# A nanobody against the strands of riboflavin synthase

A tyrosine stands out from a strand of bacterial riboflavin synthase, offering a binder both an aromatic ring and a hydroxyl. Around it lie small and hydrophobic residues, bordered by charged ones. Our binder is a nanobody directed at this surface. All structures and outcomes here come from computation, not from experiment.

Target sequence: MDKIFTGVVQGTALILKIEENNDHLIHIVQFPEELLTGLAIGDSVSYNGCCLTVAAIDNSHVGFYLFTDTLLKTALGRLAAGDKVNIERVAA

Starting nanobody: EVQLVESGGGLVQAGGSLRLSCAASGSISRAFIVGWYRQAPGKQRVVVASIFKQGDISYSNSVKGRFTISRDNAKNTVYLQMNSLKPEDTAVYYCWLYDRNGNDYWGQGTQVTVSS

A model of the two together, with the target as the first chain:
């Protein structure tokens, strides 16, 4: 056990939309309220265990870019709209 | 409700430039993300450039350094400046907007043809 997160907020979020190009994916994800409180652009979140950076927030929608090296190292490329993902983040 | 109209496509020689415009009928300041897709003959439609509401921009590697996405919220217009065009850039280019309510909007597309 290499790391213990203190003050972690966690839950599930719903993928609303995935758009792709040759090099990366765009995920638009609906977060529940408890995951949104204190969340800011540029924050890192664990997204099914992978560290992603928040690119946008509006209402309950959160945007992410998933770049090629992340897609090559993880199973995130198999996700689809309508799938749920596990989110973990540090509480403010 | 947003309607999108693309313009600026055409025929251009390799190495040339084009500027695409996408006029929106509603406020693009309410858009969560706006972007440009392209679809080459027999290929899937793919995102080539996008800009999130808060200004974070992404390009596909094939266009990075050659294309520039921008927006003018006061004019409700999204632009794609395409420089150093190559024959593989030939495609129909579509403007795309995803709003804060979860709705997609697409333009009709504008043809870009790059001749060698």
């Amino acid at each position: 056990m290499d790391k213990i997160f203190t003050g972690v907020v966690q839950g599930t979020a719903l993928i609303l939309k995935i758009e792709e190009n040759n090099d990366h994916l765009i995920h638009i994800v609906q977060f529940p309220e408890e995951l949104l409180t204190g969340l800011a652009i540029g924050d890192s979140v664990s997204y099914n265990g992978c560290c992603l950076t928040v690119a946008a927030i509006d209402n309950s929608h959160v945007g992410f870019y998933l770049f090629t090296d992340t897609l090559l190292k993880t199973a995130l490329g198999r996700l689809a709209a309508g799938d749920k993902v596990n989110i973990e983040r540090v509480a403010a | 409700e947003v309607q999108l109209v693309e313009s600026g496509g055409g025929l251009v020689q390799a190495g040339g430039s084009l500027r695409l415009s996408c006029a929106a009928s509603g406020s693009i300041s309410r858009a969560f993300i706006v972007g440009w897709y392209r679809q080459a003959p027999g290929k899937q439609r793919v995102v080539v450039a996008s800009i999130f509401k808060q200004g974070d921009i992404s390009y596909s590697n094939s266009v990075k350094g050659r294309f520039t996405i921008s927006r003018d919220n006061a004019k409700n217009t999204v632009y794609l400046q395409m420089n150093s065009l190559k024959p593989e850039d030939t495609a129909v280019y579509y403007c795309w907007l995803y709003d804060r309510n979860g709705n997609d909007y697409w333009g009709q597309g504008t043809q870009v043809t790059v001749s060698s």

Numbering runs sequentially along each chain and follows no antibody scheme. The tyrosine is target Y65, which meets the binder's CDR2. CDR1 lies over target I26 and I28, CDR3 reaches target K17 and D58, and the framework contacts the stretch from target E19 to D23. Each mutant is made from the best design so far and compared with it.

## CDR3 and CDR1 around target I28

The first mutant combines Y98M and N101D in CDR3, and its predicted affinity declines sharply. Binder Y98 rests against target K17 and I28, while N101 only grazes target H61. The mutant cannot be placed reliably on the target, so its new contacts are unknown. Losing the broad ring is a plausible cause, but the added negative charge may also matter.

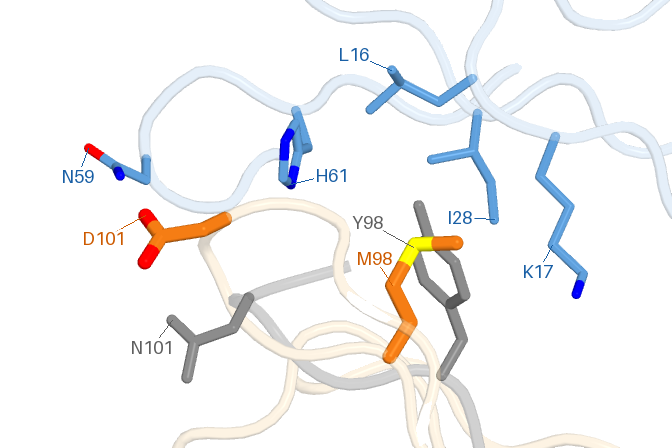
Y98M and N101D near target K17, I28 and H61, with old side chains gray, new ones orange and target residues blue. These views use one predicted model apiece and draw its polar contacts as dashes; the description keeps to bonds found in a majority of the models.

F32K, in CDR1, is predicted to be a far worse binder than the best design so far. The binder's phenylalanine lies among target I28, A56, I57, D58 and H61 through G63, and with lysine no convincing complex emerges. Although target D58 offers an opposite charge, this spot seems to suit a flat, nonpolar ring much better than a flexible chain whose tip needs water.

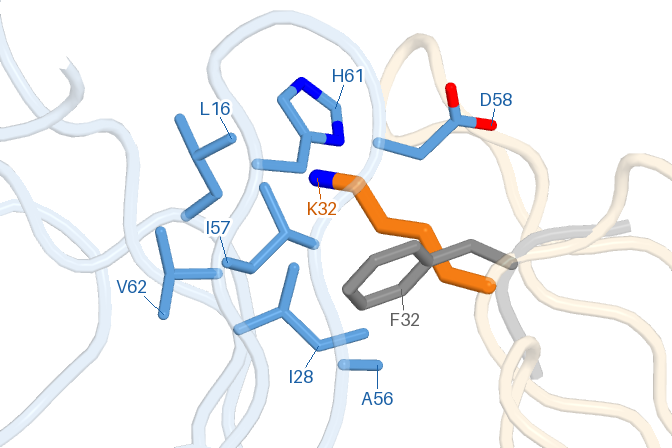
F32K laid onto the earlier design's pose, among target I28, A56, D58 and H61.

## CDR2 beside target Y65

If D56V and S58L are made together, the nanobody is expected to bind much better. Binder V56 keeps the aspartate's contacts with target A55 and Y65, including a backbone hydrogen bond to Y65. Binder S58 touched Y65 and hydrogen-bonded to target H24. Leucine gives up that bond but lies against target H24, Y65 and F67.

Nonpolar side chains probably cover this aromatic patch better, and valine avoids the cost of partly burying a charge. We cannot divide the credit, and both mutations are carried forward.

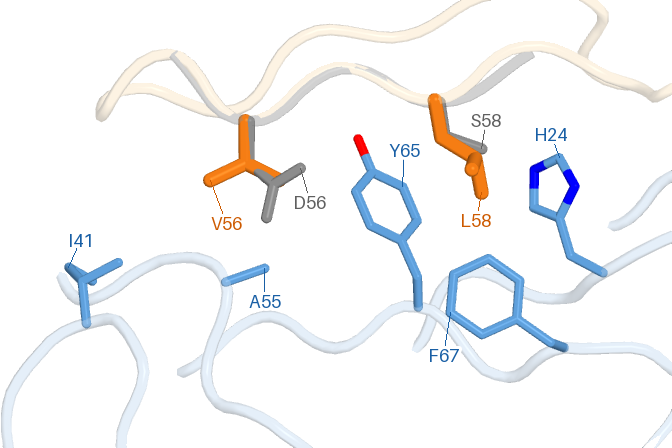
D56V and S58L beside target H24, A55, Y65 and F67.

## CDR3 at the polar rim

For the R100P and D104I mutant, modelled binding deteriorates severely. Binder R100 forms a salt bridge with target D58, and binder D104 forms one with target K17. Neither replacement can pair charges, and proline also restricts the loop's backbone. With no dependable structure of the complex, we cannot tell which change matters more.

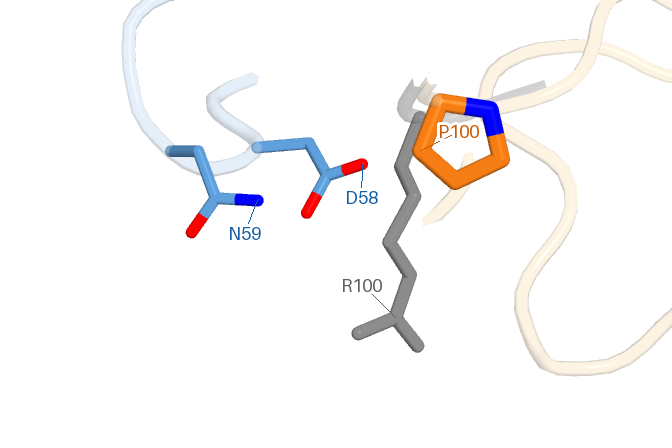
R100P near target D58 and N59.

For G102N, the prediction is a gain over the best design so far. The binder's glycine scarcely reaches target H61, whereas asparagine makes a hydrogen bond to it. An amide can donate or accept such bonds, which suits a histidine partner and likely explains the gain. N102 joins V56 and L58 in the best design so far.

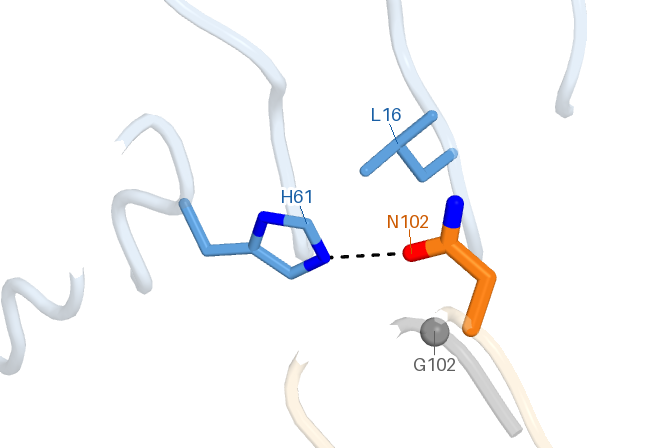
G102N with target H61 and L16.

## The aromatic residues of CDR1 and CDR2

With F32V and D99E together, predicted affinity drops steeply. Binder D99 only brushes target H61, and glutamate preserves its charge. Valine, by contrast, is too short to fill the phenylalanine's place between target I28 and A56. That makes F32V the likelier cause, although the pair is not separated and the mutant has no trustworthy pose.

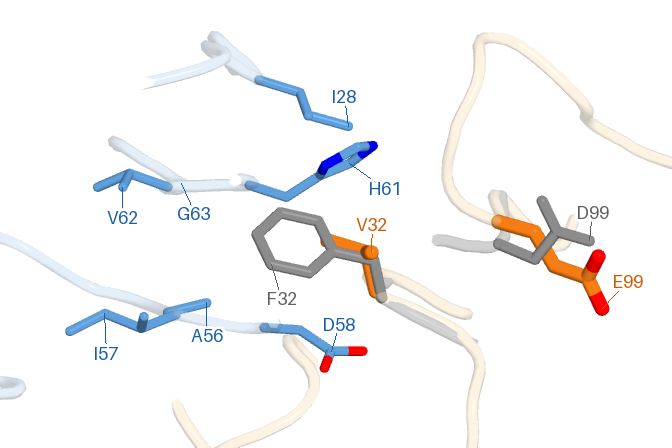
F32V and D99E laid onto the earlier design's pose, near target I28, A56 and H61.

F52I, in CDR2, is computed to be a much poorer binder. Binder F52 spreads across target I26, A55, A56 and G63 through Y65, and with isoleucine the complex is no longer modelled with confidence. Alanine and glycine leave room on a strand that a flat ring can occupy. Isoleucine is also hydrophobic, so the inference is that size and shape matter here too.

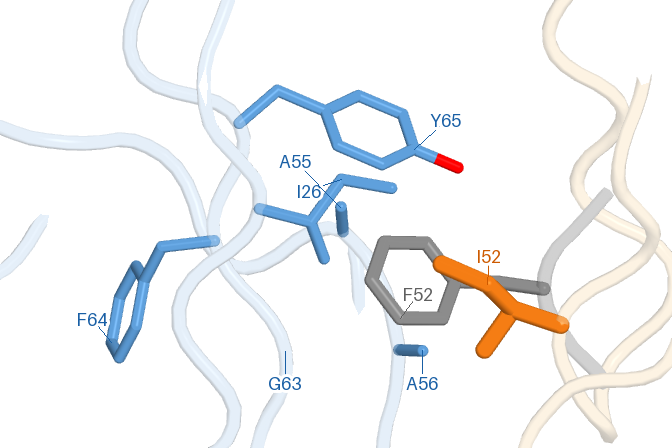
F52I against target I26, A55, A56, G63 and Y65.

## Around target D58

If R100T is made, the nanobody should bind about equally well, according to the prediction. Threonine loses the arginine's salt bridge to target D58, yet still touches D58, lies against target H61 and keeps a backbone hydrogen bond to it. The bridge therefore looks dispensable, as charge pairs exposed to water often are. The best design so far retains R100.

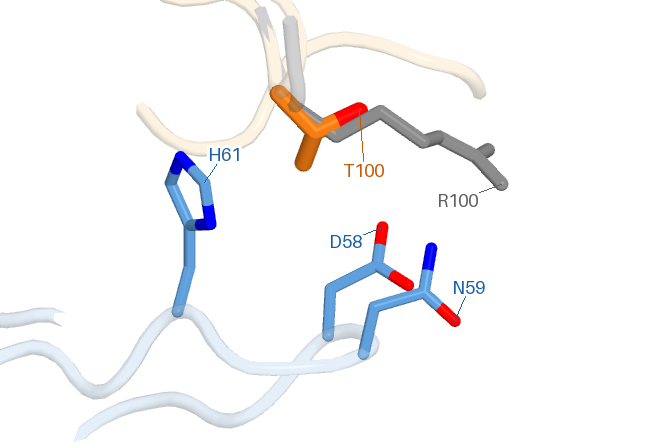
R100T beside target D58, N59 and H61.

For R30S, in CDR1, modelled binding stays essentially unchanged. Arginine and serine alike make only glancing contact with target D58. A positive residue near an acid evidently need not contribute much, and R30 stays.

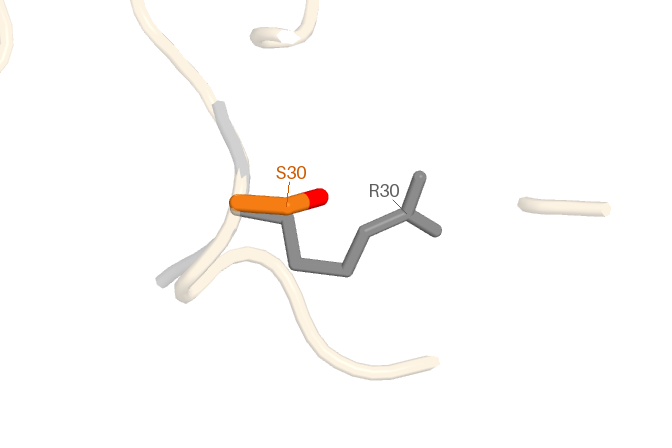
R30S, with no target residue close enough to be drawn.

## The two flanks, target Y65 and K17

Pairing V56Y with W96Q gives a large predicted loss. Binder V56 sits against target A55 and Y65, where tyrosine may be too bulky. Binder W96, in CDR3, lies against target K17 and E19, whose side chains offer carbon stems that an indole can cover better than glutamine can. The mutant's placement is uncertain, and either mutation could be responsible.

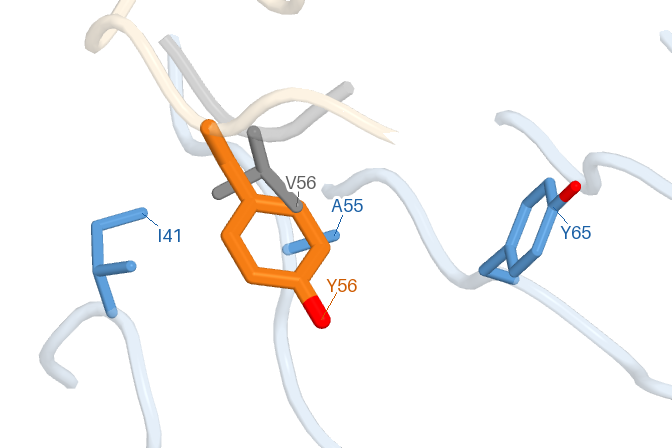
V56Y near target I41, A55 and Y65.

## CDR1 and CDR3 near target D58 and H61

For F32Y with N102I, computed affinity falls a long way. Tyrosine adds a hydroxyl to the binder's ring beside target I28 and V62, where there may be no room or partner for it. Isoleucine cannot make the side-chain hydrogen bond that binder N102 offers target H61. No reliable complex is available to distinguish these explanations, so the result does not rule out tyrosine alone.

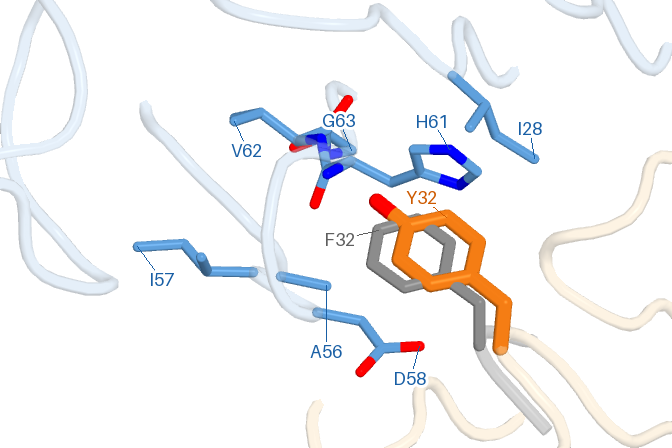
F32Y among target I28, A56, D58, H61 and V62.

S29A is predicted to be about as good a binder as the best design so far. Neither serine nor alanine at this CDR1 position keeps in contact with the target, so removing the hydroxyl has little to disturb. The mutation is not kept.

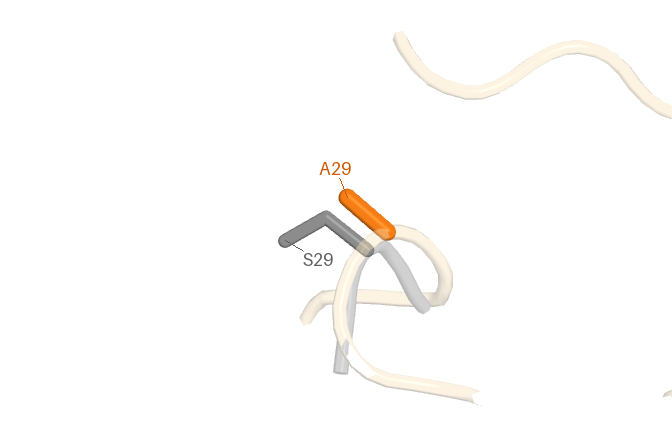
S29A, which has no target residue near enough to show.

If R100E is made, the nanobody is expected to bind worse. The arginine's salt bridge to target D58 and backbone hydrogen bond to target H61 disappear, leaving glutamate in marginal contact with both. Elsewhere, binder V47 gains a backbone hydrogen bond with target E20 and binder S60 meets target N21, but these do not compensate. Since neutral threonine is tolerated, repulsion from D58 explains the decline better than the missing bridge does.

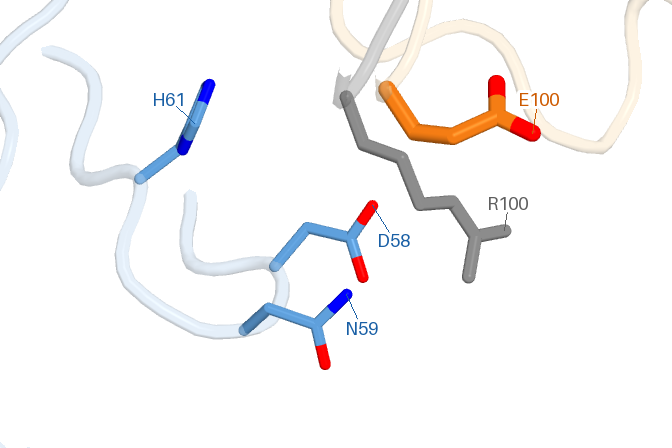
R100E beside target D58, N59 and H61.

## CDR2 across target A55, Y65 and F67

For F52S with L58H, predicted binding weakens drastically. Serine removes the binder ring that covers target A55, G63 and their neighbours. Histidine puts a more polar group where binder L58 meets target H24, Y65 and F67. The mutant finds no well-defined position on the target. Given F52I, losing the ring could be enough, so we learn little about histidine itself.

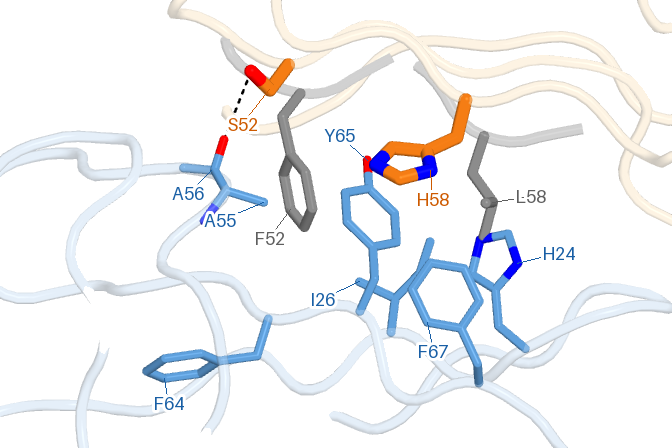
F52S and L58H with target H24, I26, A55, Y65 and F67.

## Target D58 and the strand beside it

Combining R30S and R100T gives predicted parity with the best design so far. Binder S30 has no lasting target contact. T100 still touches target D58, without the salt bridge or the backbone hydrogen bond to target H61, while binder V47 gains a backbone bond with target E20. Even together the two arginines appear replaceable, perhaps because binder K53 also pairs with D58 in the parent design. Neither mutation is adopted.

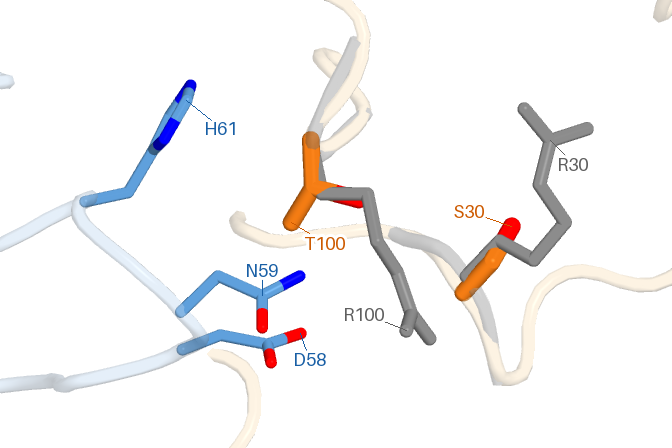
R100T and R30S, with target D58, N59 and H61.

With F32L and Q54F, modelled affinity declines greatly. Leucine keeps binder position 32 hydrophobic but lacks the flat face that lies among target I28, A56 and G63. Binder Q54 touches target I41 and A56 and hydrogen-bonds to the backbone of target I57, a bond that a phenylalanine side chain cannot make. No credible complex results, and the loss cannot be assigned to either mutation alone.

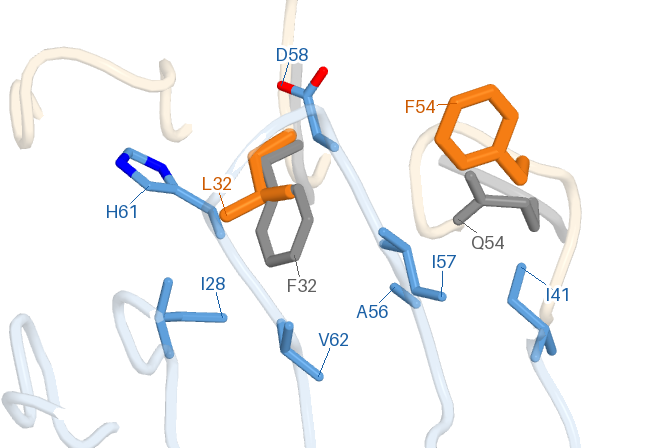
F32L and Q54F near target I28, I41, A56 and I57.

## The interface as a whole

The best design overall carries D56V, S58L and G102N. It is predicted to bind far better than the starting nanobody, and its interface is modelled with confidence.

Final nanobody: EVQLVESGGGLVQAGGSLRLSCAASGSISRAFIVGWYRQAPGKQRVVVASIFKQGVILYSNSVKGRFTISRDNAKNTVYLQMNSLKPEDTAVYYCWLYDRNNNDYWGQGTQVTVSS

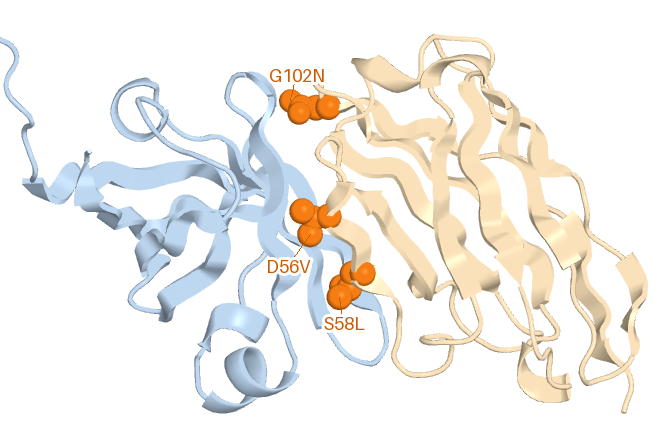
The final complex, with the target pale blue, the binder pale orange and the side chains that differ from the start as orange spheres.

The predictions favor phenylalanine at binder positions 32 and 52, covering the strands around target I26, I28, A56 and G63. Each has a single mutation that is very costly, and no mutant that replaces either does well. Next to them, the predictions favor the nonpolar pair V56 and L58 against target Y65 and its neighbours, and a hydrogen-bonding asparagine at binder position 102 for target H61.

Binder Y98, W96 and D104, facing target K17, and binder Q54, facing target I57, are sensible to keep, though each is changed only alongside another mutation. Binder positions 29 and 30 tolerate the small residues tried, and position 100 accepts arginine or threonine. The changes to avoid, on these predictions, are an acid at position 100 beside target D58, a charge in place of F32, and the loss of either central aromatic ring.